# Editing an Antibody Against a Protein-Disulfide Isomerase

Our target was a protein-disulfide isomerase from Streptomyces: MSDSTPAAPVVLDLWCDLECPDCHRALDDVRALRARYGDRVEIRLRHFPLEKHKHAYAAAQAAEEAIEQGRGWPYVEALLARTDDLSGTGEPVLLDVARELGLDVEELDTALIDGRHLLIVDADHAEGKAIGVTGTPTYVIGEERLDGGKSQDGLRERIEEIIDGTQAARGR

We began with this antibody Fv, numbered sequentially along each chain: VH: QVQLVESGAEVKKPGSSVKVSCKASGGSISDYWYSWVRQAPGRGLEWMGRFYHWFRFINYAQNFPGRVTITADKSTSTVYMELRSLTSDDTAVYYCARAITLLTDLVWGQGTMVTVSS VL: AIRMTQSPSTLSASVGDRVTITCRASQTKYIPFAWYQQKPGKAPKLLIYDASRLQSGVPSRFSGSGSGTEFTLTISSLQPDDFATYYCQQVNNGGPDTFGQGTRLEIK

In silico complex, binder last:
Amino acid sequence: MSDSTPAAPVVLDLWCDLECPDCHRALDDVRALRARYGDRVEIRLRHFPLEKHKHAYAAAQAAEEAIEQGRGWPYVEALLARTDDLSGTGEPVLLDVARELGLDVEELDTALIDGRHLLIVDADHAEGKAIGVTGTPTYVIGEERLDGGKSQDGLRERIEEIIDGTQAARGR
Amino acid sequence: QVQLVESGAEVKKPGSSVKVSCKASGGSISDYWYSWVRQAPGRGLEWMGRFYHWFRFINYAQNFPGRVTITADKSTSTVYMELRSLTSDDTAVYYCARAITLLTDLVWGQGTMVTVSS
Amino acid sequence: AIRMTQSPSTLSASVGDRVTITCRASQTKYIPFAWYQQKPGKAPKLLIYDASRLQSGVPSRFSGSGSGTEFTLTISSLQPDDFATYYCQQVNNGGPDTFGQGTRLEIK
């Protein structure tokens, strides 16, 4: 009797700095992979605020609060579209994006002040360093780490090959 | 093994300041959380402040309002804690500590005795 | 402000005893607890982090548990090297950390 249990989704970790313009360009890959694979891929945001980006730590915490409020990816996408504003203006941009999306802005501002999401961001950052993440965006899927910080060329195709190969192996 | 070496013992007069240094034998200042904790003779541990350069994070205990400054010199791998407006209640051993995350791989300095007396 | 209360303040025990030290926070927080051991003239040594995780190099007779406002440190079979002062700490996520007042574990 064959086992017909559905295969679990393939996990893709996107190591991201929310002040990084290259992470904004990575959103095209995220959208394409979601459209192609649907529930067969789980794309997880992993925080890697780069040292050079003064507001990336606060942006990561804001994204975690947006996740808590049920609007994580809409917040991340809107924020990454405004990396120049974030670098120039700073933390007020985090509240503006929250307001535009109809989030509870007072609660998000409170979360930045009380640091309730610090440990999640700190744990991600430490794990990223331990597995060799040095720049953003970095994709981690299976045992592969793919550096998108210099070029995005061919990375989506490589990710698709890995997803397709993993799904086939699990189905066998 | 990484070691944290603190500056030597100091005797200070009330009203003056003290600046304790904490030098790491390895690793970049930017990669670690640093904390300062003190202990008066025969007393418990008292947290003073925390610093993480990578996140631009600095937080000070509220019971030292305006009196504590934590700074770092990356070229010498040294973190400093300055305590101003000393009183005899500030007589204590001052420890630095560092960690990769807030609570993991914690390493302590040997402690610096600061005595405040007339 | 969060207050941390350890009990007992002093504990007398014999080698081989099972001992438990309790730490209570005045408020519920989603902040990990840590436990430290300190011997006279030495810096504190981290034993337990995130309430229950054993620090590398710490003997397995040490364990931590708890959630909410109550946390415990347990030594399953007391050894001579374990006579020391123990501190709990709440690591505040965005504010000041708080230590308990300490528990001195003495030989009976």

All structures and binding effects here were predicted from modelled interfaces, not measured.

## Trial 1

Let's begin in CDR-H3, with heavy leucine 102 to arginine. The leucine lay against target Leu118 and Leu119, and its backbone hydrogen-bonded to Asp122. In the prediction, this edit strongly disfavored complex formation. No reliable binding arrangement emerged, probably because a long, charged side chain suited that greasy helical patch poorly.

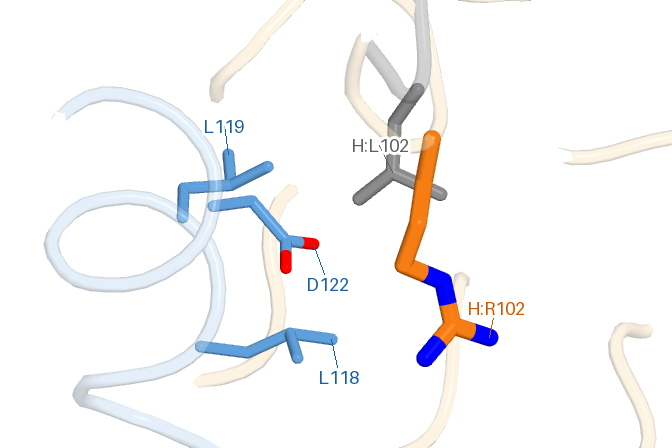
Heavy leucine 102 to arginine near target Leu118, Leu119 and Asp122, with the old side chain gray, the new one orange and the target blue. Dashes in these pictures mark polar contacts in a single prediction; the text goes by what most predictions agree on, which may be fewer bonds.

## Trial 2

Next came two CDR-H2 edits, heavy arginine 56 to tyrosine and phenylalanine 57 to lysine. The arginine hydrogen-bonded to target Glu51's backbone and rested on Lys54, while the phenylalanine met target Tyr57. With both introduced, predicted affinity fell sharply. The model could not place the antibody with confidence. Losing either the hydrogen bond or the aromatic contact could have been responsible.

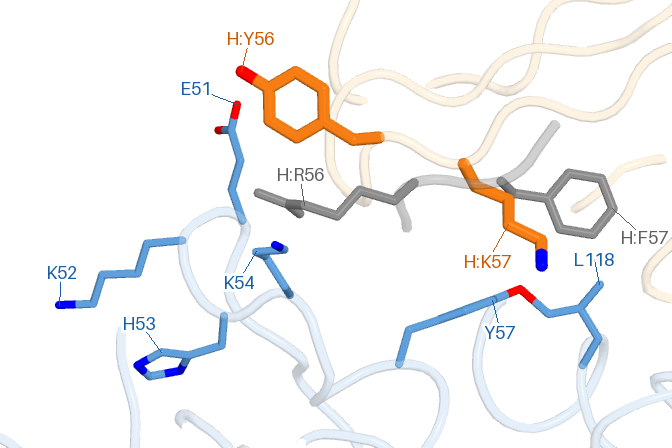
Heavy arginine 56 to tyrosine and phenylalanine 57 to lysine, near target Glu51, Lys54 and Tyr57.

## Trial 3

Over in CDR-L3, the edit was light glycine 94 to serine. The glycine made a backbone-to-backbone hydrogen bond with target Asp114. Computationally, this variant performed far worse than the working design, and its pose was uncertain. Perhaps the loop needed glycine's small size or unusual backbone freedom.

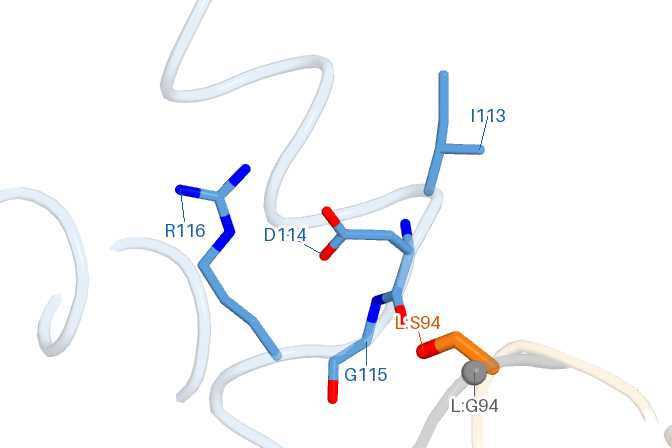
Light glycine 94 to serine, laid onto the earlier pose, near target Asp114 and Gly115.

## Trial 4

Now consider heavy serine 30 to histidine, in CDR-H1, where the serine hydrogen-bonded to target Glu51. Per the model, this severely impaired recognition, leaving no dependable pose. Heavy His53 and Lys74 also engaged that glutamate, so a bulky ring may have crowded the polar cluster.

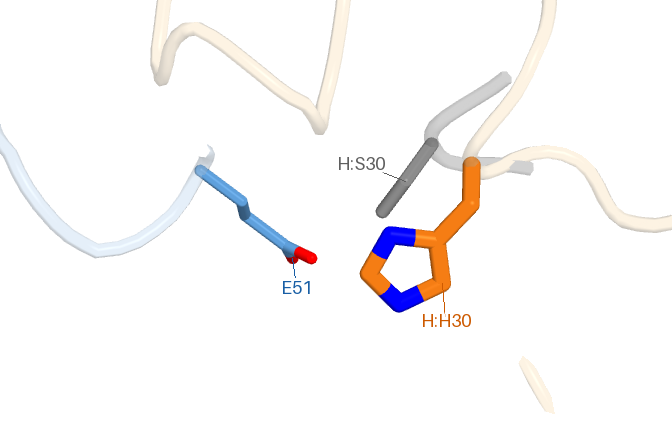
Heavy serine 30 to histidine, beside target Glu51.

## Trial 5

Then we had light asparagine 92 to glycine, at a CDR-L3 position without lasting target contact. What this did to predicted binding was improve it, and the variant became the working design.

The glycine made no steady contact either, but look at its neighbor. Light Asn93 gained a hydrogen bond to target Leu118's backbone and packing against Leu119. Heavy Phe55 also reached target Val121, although light Gly94 lost its bond to Asp114. The likely effect was indirect, with a more flexible loop settling differently.

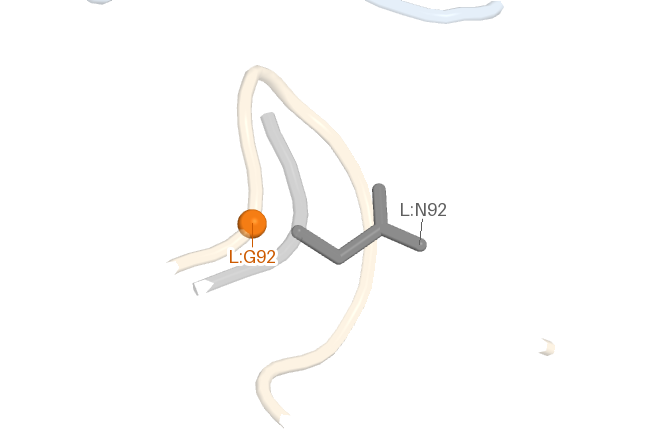
Light asparagine 92 to glycine, with no target residue close enough to draw.

## Trial 6

Next door came light asparagine 93 to glycine. This asparagine hydrogen-bonded to the backbone of target Arg116, Leu118 and Leu119, and leaned on Arg116 and Leu119. With the edit, the modelled complex was much less stable. No convincing pose remained, presumably because the side chain's contacts were removed with nothing to compensate.

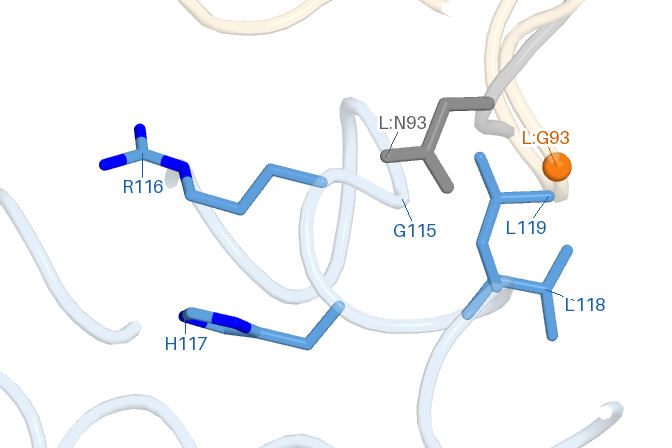
Light asparagine 93 to glycine, near target Arg116, Leu118 and Leu119.

## Trial 7

Back in CDR-H3, take heavy threonine 101 to glutamate. The threonine only grazed target Asp122 and Ala126. This edit was predicted to weigh heavily against complex formation, and the placement became unreliable. Notice the nearby aspartate: a second negative charge would plausibly have been repelled.

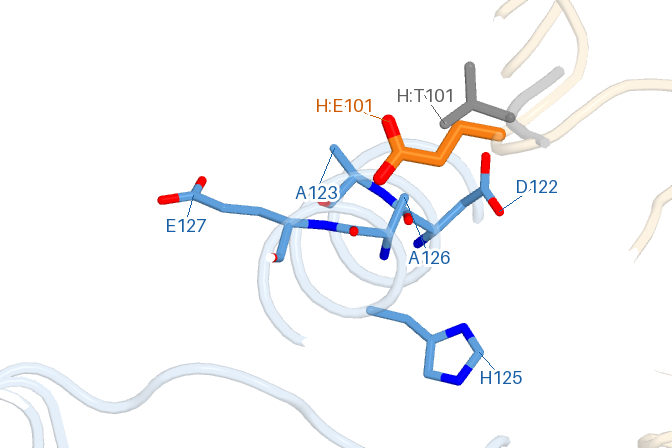
Heavy threonine 101 to glutamate, laid onto the earlier pose, near target Asp122 and Ala126.

## Trial 8

Light glycine 94 to serine returned, now alongside light Gly92. Here Gly94 merely brushed target Asp114, Gly115 and Leu118. With serine introduced, computed affinity dropped steeply, again without a trustworthy pose. Since the hydrogen bond was already absent, space or loop shape seemed the better explanation.

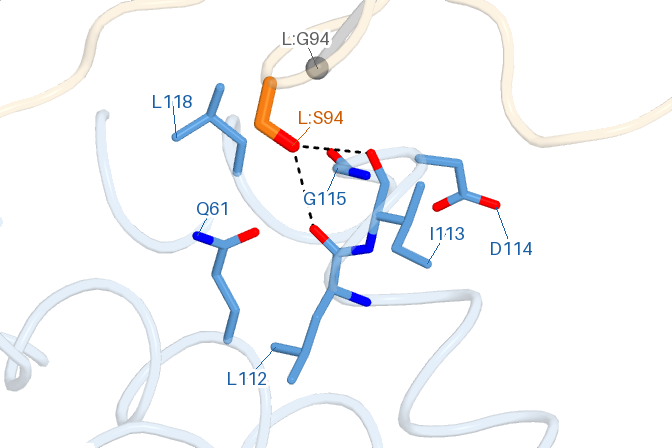
Light glycine 94 to serine, near target Asp114, Gly115 and Leu118.

## Trial 9

This trial paired heavy tryptophan 54 to methionine with light asparagine 93 to glycine. The tryptophan packed against target Leu50, Glu51 and His125, and hydrogen-bonded to His125 and Pro49's backbone. The asparagine held the target's Arg116, Leu118 and Leu119. In the model, the pair performed far worse than the working design.

The methionine still touched Glu51 and His125 but made no hydrogen bonds, and the glycine just skimmed Asp114. The antibody shifted, gaining contacts elsewhere but losing the salt bridge from heavy Asp31 to target Lys129. Since Gly93 alone had already scored poorly, methionine's share was unclear.

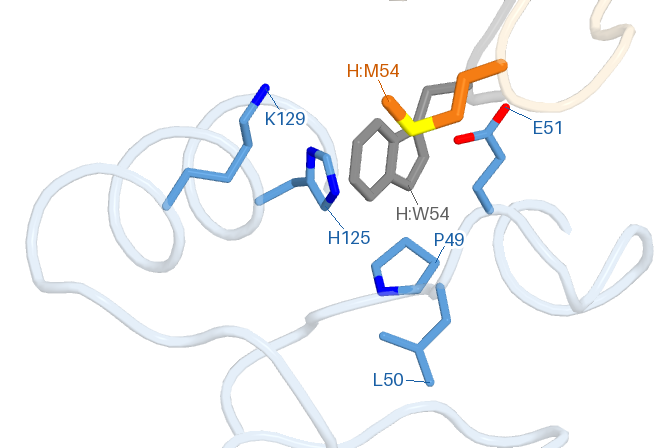
Heavy tryptophan 54 to methionine, near target Pro49, Leu50, Glu51 and His125.

## Trial 10

Here heavy threonine 101 to glutamate came with light valine 91 to leucine. The threonine sat at the edge of target Asp122 and Ala126, and the valine had no consistent contact. Per the model, recognition was greatly impaired, with no settled pose. The suspected charge repulsion could account for that, so we learned little about the leucine.

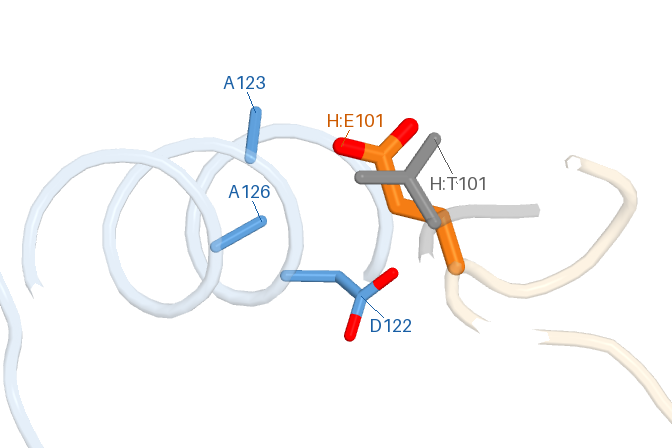
Heavy threonine 101 to glutamate, near target Asp122, Ala123 and Ala126.

## Trial 11

What about heavy leucine 102 to threonine, at the position covering target Leu118 and Leu119 and bonding to Asp122? Its predicted effect was to reduce binding greatly, and no credible pose appeared. Shorter and more polar, threonine probably could not supply leucine's hydrophobic packing.

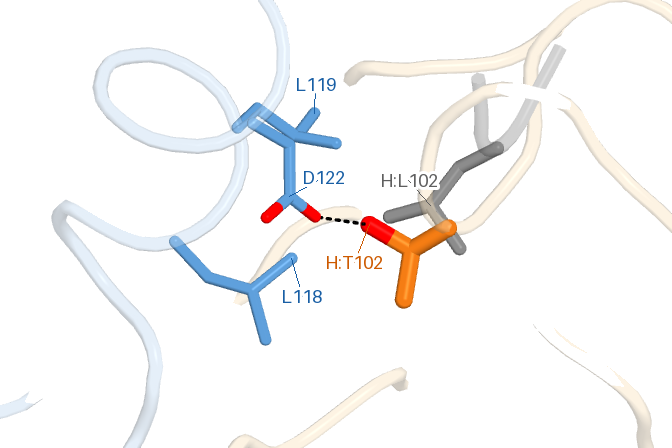
Heavy leucine 102 to threonine, near target Leu118, Leu119 and Asp122.

## Trial 12

Heavy leucine 102 to phenylalanine then arrived with heavy tyrosine 52 to leucine. Leu102 still covered the target's leucine pair, while Tyr52 hydrogen-bonded to target His125. With both edits, the complex was expected to be far less stable, and its geometry was unresolved. The ring may have been too bulky, or the lost tyrosine hydroxyl may have mattered.

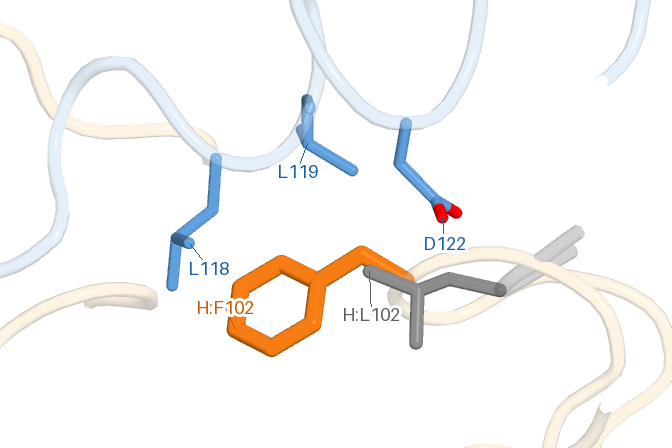
Heavy leucine 102 to phenylalanine, near target Leu118, Leu119 and Asp122.

## Trial 13

Now take light proline 32 to leucine, in CDR-L1, together with light asparagine 93 to glycine. The proline rested on target Leu119, and the asparagine bonded to the backbone of Arg116, Leu118 and Leu119. The combination was predicted to favor complex formation, and it became the working design.

Light Leu32 kept the Leu119 contact, while Gly93 only brushed target Asp114 and Leu118. Light Ile31 gained packing on target Leu118, heavy Trp54 on Lys129, and heavy Thr101 on Asp122. Heavy Phe55 let go of target Leu118 and Val121.

Recall that Gly93 alone fared badly, so Leu32 made the difference in that background. Replacing the rigid proline may have let CDR-L1 cover the hydrophobic patch, compensating for the asparagine. Leu32 was never tried alone.

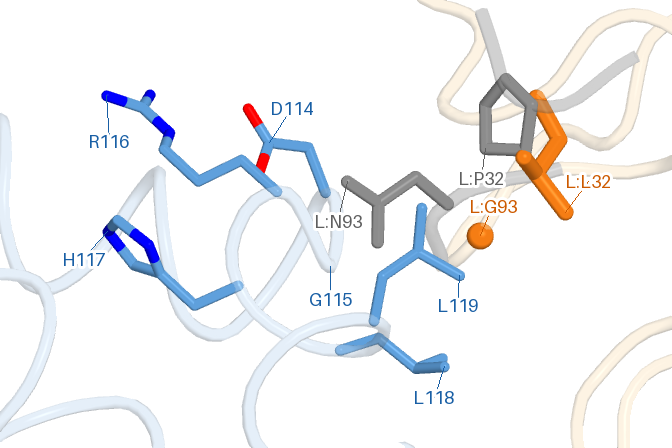
Light proline 32 to leucine and asparagine 93 to glycine, near target Asp114, Leu118 and Leu119.

## Trial 14

This trial combined heavy tyrosine 52 to histidine with light isoleucine 31 to asparagine. The tyrosine hydrogen-bonded to target His125, and the isoleucine lay across Leu118 and Leu119. With these introduced, predicted affinity fell a long way. Neither replacement held a steady contact, and several heavy-chain contacts with target Lys129 and Asp122 disappeared. Histidine was perhaps too short, or asparagine too polar; we could not separate them.

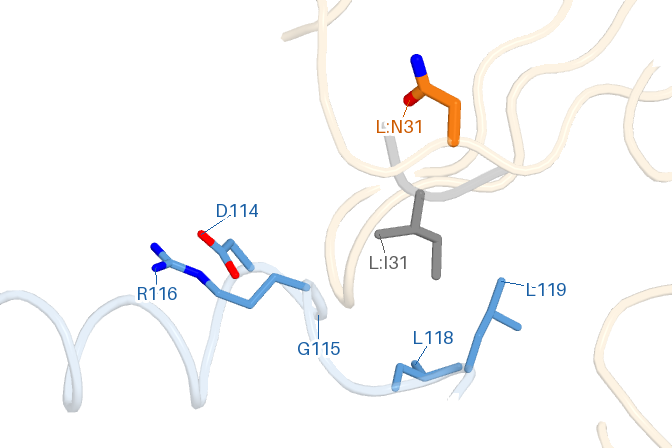
Light isoleucine 31 to asparagine, near target Leu118 and Leu119.

## What the target wanted

The best design came from trial 13 and carried light proline 32 to leucine, asparagine 92 to glycine and asparagine 93 to glycine. It had a confidently modelled interface and far better predicted binding than the start.

Here was its sequence: VH: QVQLVESGAEVKKPGSSVKVSCKASGGSISDYWYSWVRQAPGRGLEWMGRFYHWFRFINYAQNFPGRVTITADKSTSTVYMELRSLTSDDTAVYYCARAITLLTDLVWGQGTMVTVSS VL: AIRMTQSPSTLSASVGDRVTITCRASQTKYILFAWYQQKPGKAPKLLIYDASRLQSGVPSRFSGSGSGTEFTLTISSLQPDDFATYYCQQVGGGGPDTFGQGTRLEIK

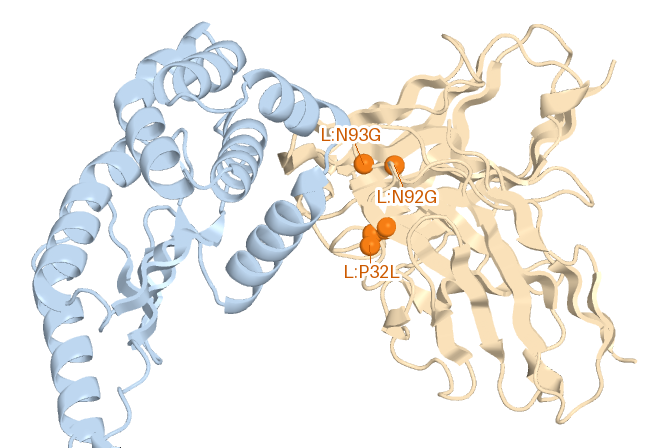
The final complex, with the target pale blue, the binder pale orange and the changed side chains as orange spheres.

So what should you take away? The predictions favored aliphatic side chains over target Leu118 and Leu119, supplied by heavy Leu102 and light Ile31 and Leu32. They favored glycines at light 92 and 94, the latter again bonding to target Asp114 in the final design. Glycine at light 93 was favored only with Leu32.

The heavy chain carried the rest unchanged, though many of its positions were never tested individually. Its aromatic Trp33, Tyr52, Trp54 and Phe55 engaged the target's Asp122, His125 and the loop around Pro49. Its polar Ser30, His53, Arg56 and Lys74 surrounded target Glu51, and its Asp31 paired with target Lys129.

The predictions argued against charged or short polar side chains at heavy 102, an acid at heavy 101, a bulky ring at heavy 30, and even a serine at light 94.